Designing a minibinder against a bacterial IstB domain ATP-binding protein

Target sequence: MADKINVKLVLELRQANMSQRAIAASRHAALVNVYYEKRGLDRDMILTLGNCGFIEKNQPVVFNGFTGSGKSYLACAIGRQACMQGFRTRYIRVPDLMQLLSEASLDVHGRAKLLKKFSGYRLLILDEWLLNDMTESEQHFIFELIERRYDCTSTIFCTQYKREDWHSRLGGGIHADAIMDRIVHTAAWVYSGDINMRELQAKGAES

Starting binder: MSEEVESFRRGLKEKKGKIFRAYAYDRKDKLIAYLEIKDGEITKAFMKDVDLSPEEVIELFVKTDFPPGTNLEQTLE

All structures and effects on binding here are computed, so they are plausible estimates rather than measurements.

1. K48I+E56W is predicted to destabilize the complex severely, leaving no reliable binding pose. Neither K48, in a binder loop, nor E56, in helix 2, touches the target consistently, so contacts do not explain this. Replacing charges with hydrophobic groups may disturb the binder itself.

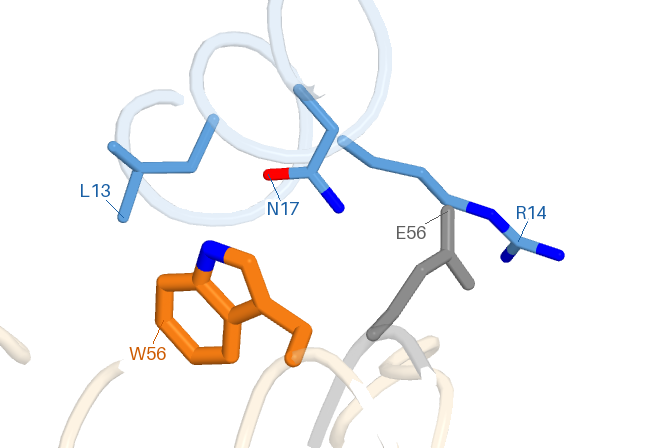
E56W overlaid on the earlier pose near target L13, R14 and N17, with the old side chain gray, the new one orange and target residues blue. Here and below, any dashes link polar atoms that lie close in one sampled model; only those that persist from model to model count as bonds in the text.

2. R27Q+N71E is predicted to be strongly destabilizing, and its placement is uncertain. In the starting binder, loop residue R27 rests against target D96, while N71 in strand 4 packs on target I92 and hydrogen-bonds to D96 and the R93 backbone. Removing a positive charge and adding a negative one beside that aspartate plausibly causes repulsion.

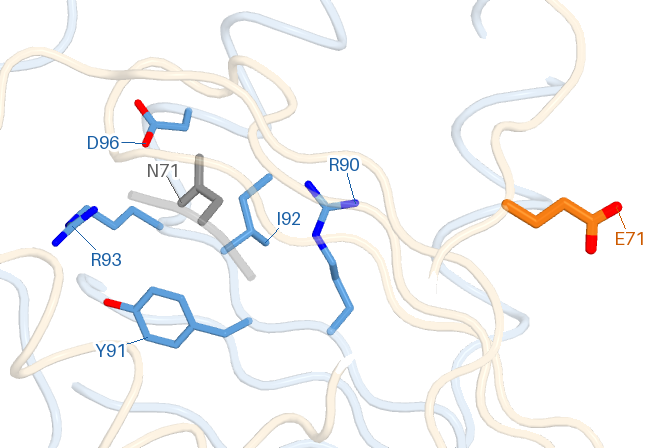
N71E overlaid on the earlier pose, with target R90, Y91, I92, R93 and D96.

3. D65E leaves predicted stability essentially unchanged and is not kept. Neither acid makes a lasting contact from this loop. As the pose shifts, binder K28 gains a salt bridge to target E103, while binder N71 loses its hydrogen bond to target D96.

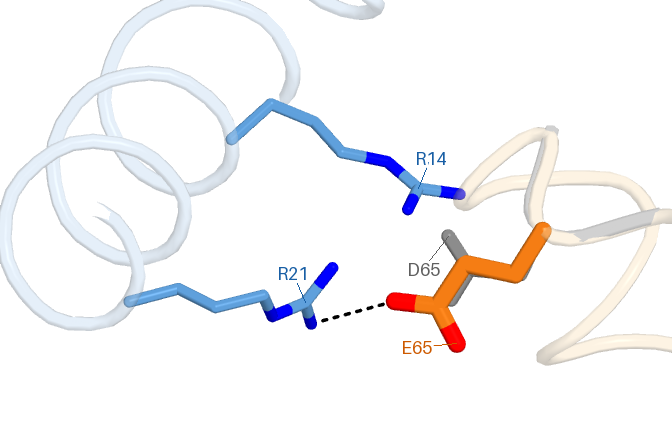
D65E near target R14 and R21, with the old binder overlaid on the new pose.

4. D29E is predicted to stabilize the complex greatly and becomes the current lead. Both acids, in strand 2, form salt bridges with target R90 and K117 and touch L100. Glutamate's extra methylene may reach those charges more comfortably. The binder also shifts, bringing its F8 against target R80 and breaking its E73 salt bridge to target R90.

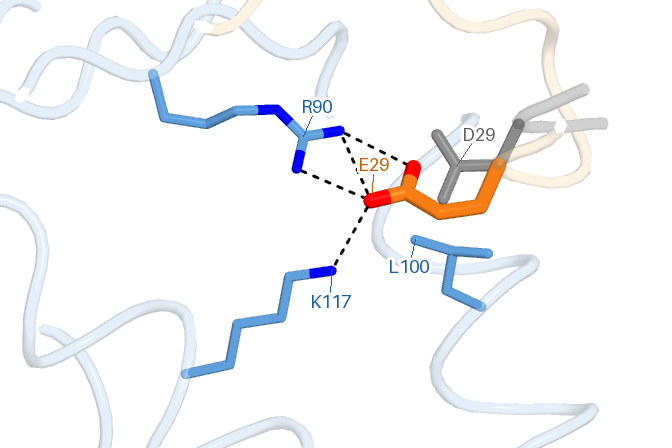
D29E with target R90, L100 and K117.

5. With E29Q, the prediction is a large destabilization. Glutamine still touches target L100, but the salt bridges give way to a hydrogen bond with target R90, and binder L72 loses its backbone bond to that arginine. Since the side chains are similar in size, the negative charge appears to be what matters.

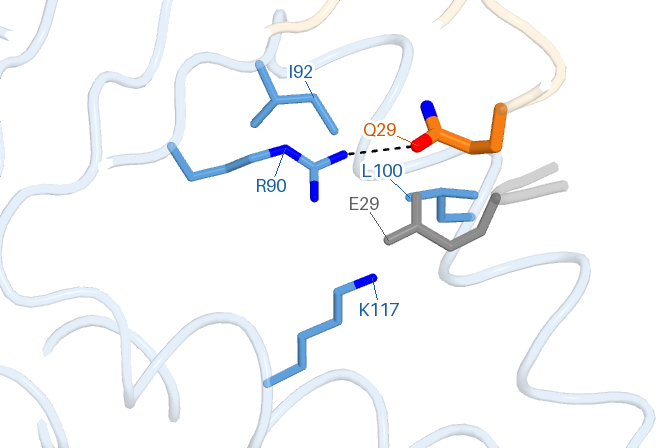
E29Q with target R90, I92, L100 and K117.

6. L52K+P67R is predicted to destabilize the complex sharply, with no dependable pose. In the current lead's loops, L52 grazes target R14 and P67 lies against target N6. Added positive charge may suit this arginine-rich target poorly, but the swaps cannot be separated.

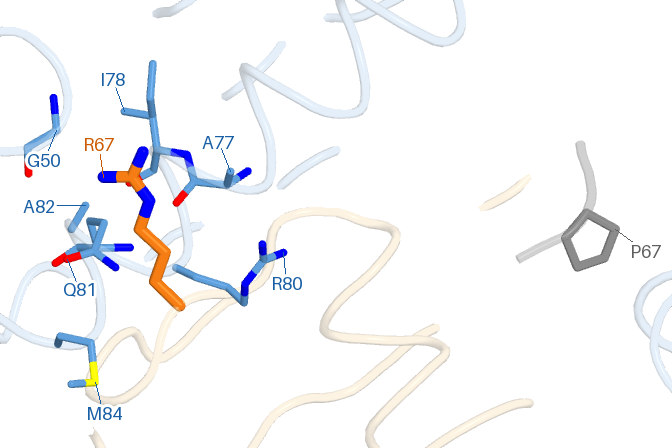
P67R overlaid on the earlier pose, near target residues including R80, Q81 and M84.

7. T64N+Q74W is predicted to stabilize the complex and becomes the current lead. Loop position 64 touches target C76 as before. In strand 4, Q74 lies against target R80 and C83, whereas W74 also covers C76, G79, T89 and Y91, keeping the backbone pairing with T89. The broad indole plausibly fills the space between target helix and strand, though the gain belongs to both swaps together. Binder E4 also gains a salt bridge to target R80.

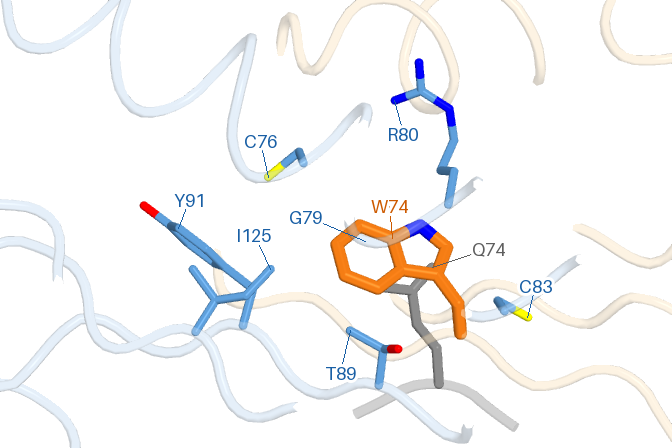
Q74W with target C76, G79, R80, C83, T89, Y91 and I125.

8. For D26L+D65F, the expected destabilization is large, and no trustworthy pose emerges. Neither D26 in strand 1 nor loop residue D65 has a steady target partner, so the contacts offer no explanation. As in variant 1, hydrophobic groups replace charges outside the interface.

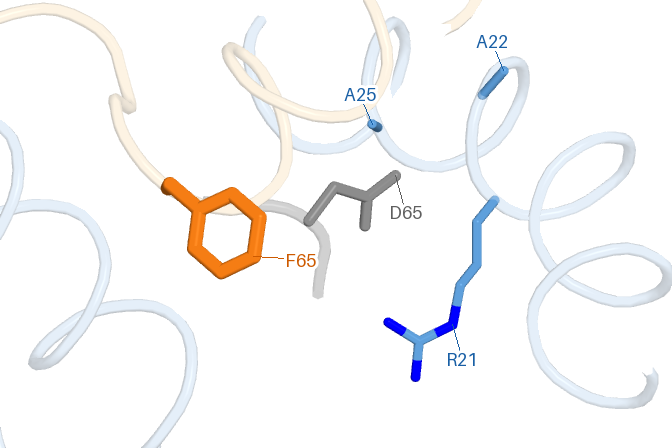
D65F overlaid on the earlier pose, near target R21, A22 and A25.

9. L60K+P67E makes no appreciable difference to predicted stability, and the current lead stays. Position 60 in helix 2 and loop position 67 lack steady target contacts before and after. The salt bridge from binder E4 to target R80 disappears, suggesting that it is dispensable.

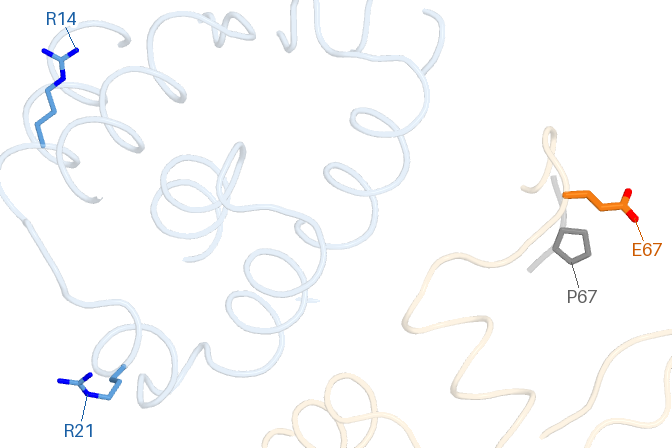
P67E near target R14 and R21.

10. R27W+E73R is predicted to destabilize the complex heavily. W27 packs against target D96 and Q99 but cannot keep arginine's salt bridge to D96. In strand 4, R73 still touches target R90 but loses glutamate's salt bridge to target R88 and its packing on Y121. Both swaps remove complementary charges, and the second puts an arginine among arginines, probably adding repulsion.

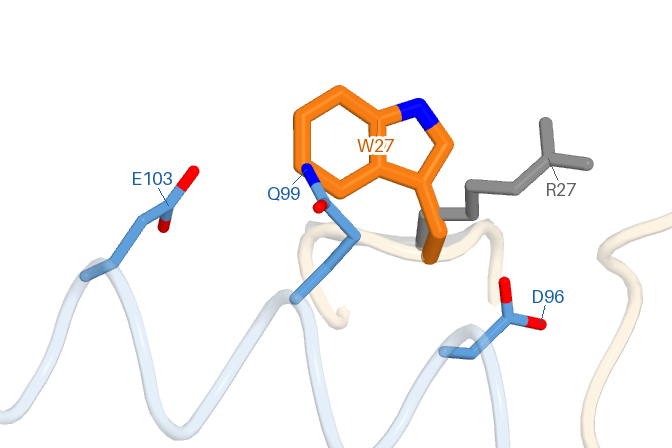
R27W with target D96, Q99 and E103, the old binder overlaid on the new pose.

11. A large destabilization is predicted for F8D+K48Y. From helix 1, F8 packs against target R80 and M84, whereas D8 makes no steady contact. Position 48 has no regular partner either way. A short, charged side chain is probably a poor replacement for a ring covering methionine, although K48Y may contribute.

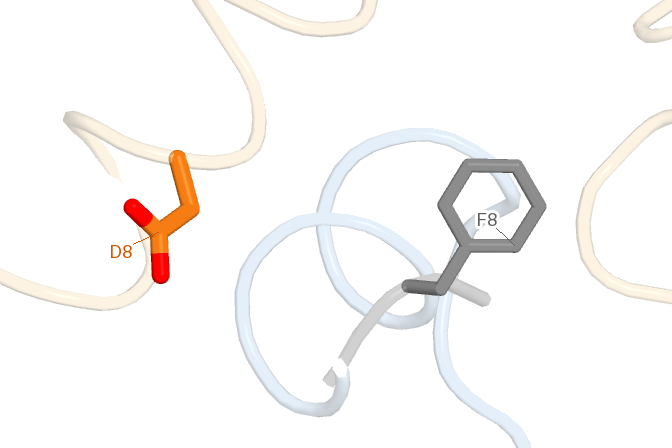
F8D, with the old binder overlaid on the new pose and no target residue close enough to draw.

12. A22G+E59K is predicted to stabilize the complex and is carried forward as the current lead. Neither position, in strand 1 and helix 2 respectively, contacts the target steadily before or after. The pose shifts and binder E4 loses its salt bridge to target R80, but the contacts do not account for the gain.

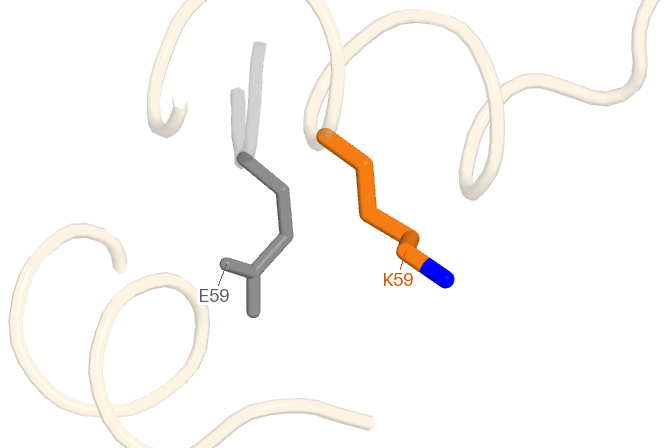
E59K, with no target residue close enough to draw.

13. L12W destabilizes the predicted complex. In helix 1, leucine packs on target M84, and tryptophan reaches C83 as well. However, binder F8 loses contact with target M84, and the binder's F61 backbone loses its hydrogen bond to target R80. The larger ring seems to displace useful neighbors.

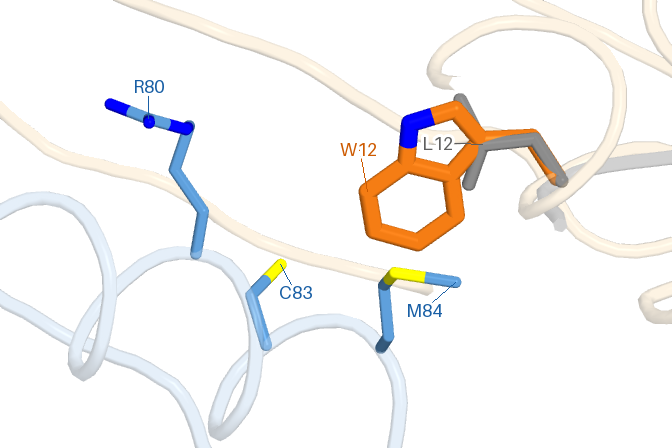
L12W with target R80, C83 and M84, the old binder overlaid on the new pose.

14. K28Y+E29H is predicted to be highly destabilizing. Loop residue K28 only brushes target L100, while Y28 packs on target Q99. H29 hydrogen-bonds to target R90 and K117 but gives up the salt bridges and the L100 contact. Together with E29Q, this suggests that hydrogen bonds cannot replace the charge here, though K28Y may share responsibility.

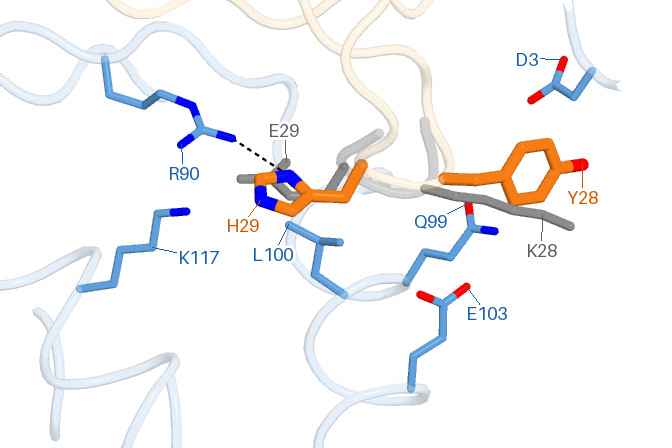
K28Y+E29H with target residues including R90, Q99, L100 and K117, the old binder overlaid on the new pose.

15. F8I+Y25Q is expected to destabilize the complex substantially. I8 keeps target M84 but loses R80. In strand 1, Y25 packs against target R90, which Q25 hardly reaches. Binder N71 and L72 also lose hydrogen bonds as the pose moves. Flat rings stack well against arginine, so losing either one could matter.

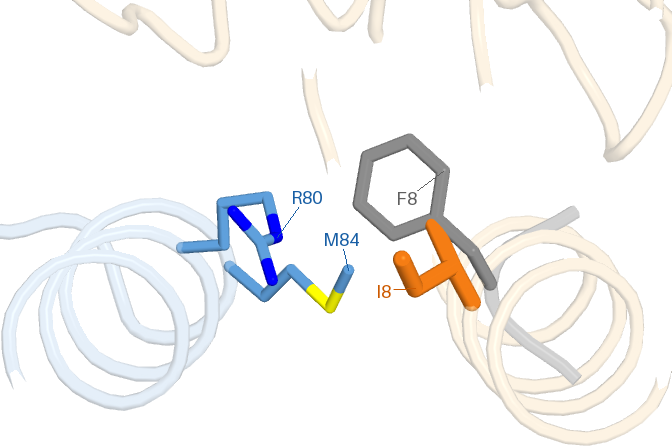
F8I with target R80 and M84.

16. L12M+L72A is predicted to destabilize the complex. M12 still touches target M84. A72, in strand 4, keeps the backbone bonds to target R90 and Y91 and still touches Y91. With the partners unchanged, the cause is unclear, although alanine buries less surface and favors strands less than leucine.

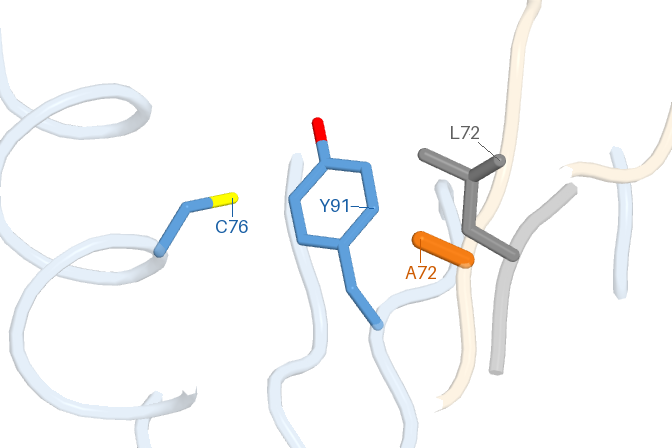
L72A with target C76 and Y91.

17. W74S brings a large predicted destabilization. Serine loses all the steady contacts that tryptophan makes across target C76, G79, R80, C83, T89 and Y91, including the backbone pairing with T89. Binder R27 also loses its salt bridge to target D96. This single swap supports the view that a large side chain here anchors the strand.

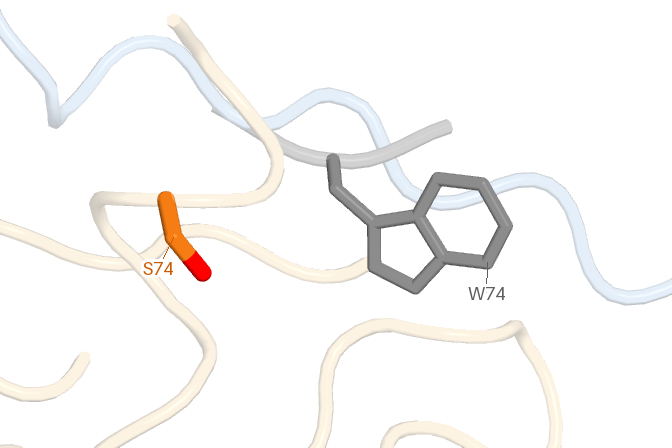
W74S, with the old binder overlaid on the new pose and no target residue close enough to draw.

The best design is variant 12, carrying A22G+D29E+E59K+T64N+Q74W. Its interface is modelled with confidence, and its complex is predicted to be far more stable than the starting one.

Final binder: MSEEVESFRRGLKEKKGKIFRGYAYDRKEKLIAYLEIKDGEITKAFMKDVDLSPEEVIKLFVKNDFPPGTNLEWTLE

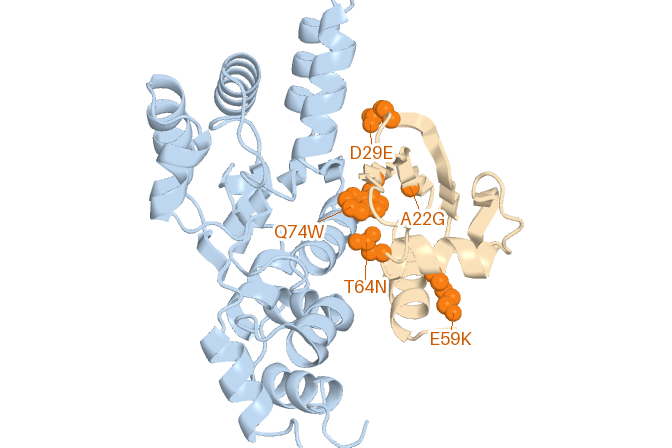
The final complex, with the target pale blue, the binder pale orange and side chains that differ from the start as orange spheres.

For this target, the predictions favor a binder whose strand 4 pairs with the target backbone at T89 and Y91, with tryptophan at binder position 74 covering the neighboring helix. They favor keeping binder F8 and L12 against target M84, Y25 against target R90, and L72 against target Y91.

The predictions also favor complementary charges, most clearly glutamate at binder position 29, facing target R90 and K117. Paired swaps give less direct support for binder E73 beside target R88, and for binder R27 and N71 beside target D96. They disfavor losing the charge at position 29, a tiny side chain at 74, extra bulk at 12, and probably placing like charges together or trading noncontacting charges for hydrophobic groups.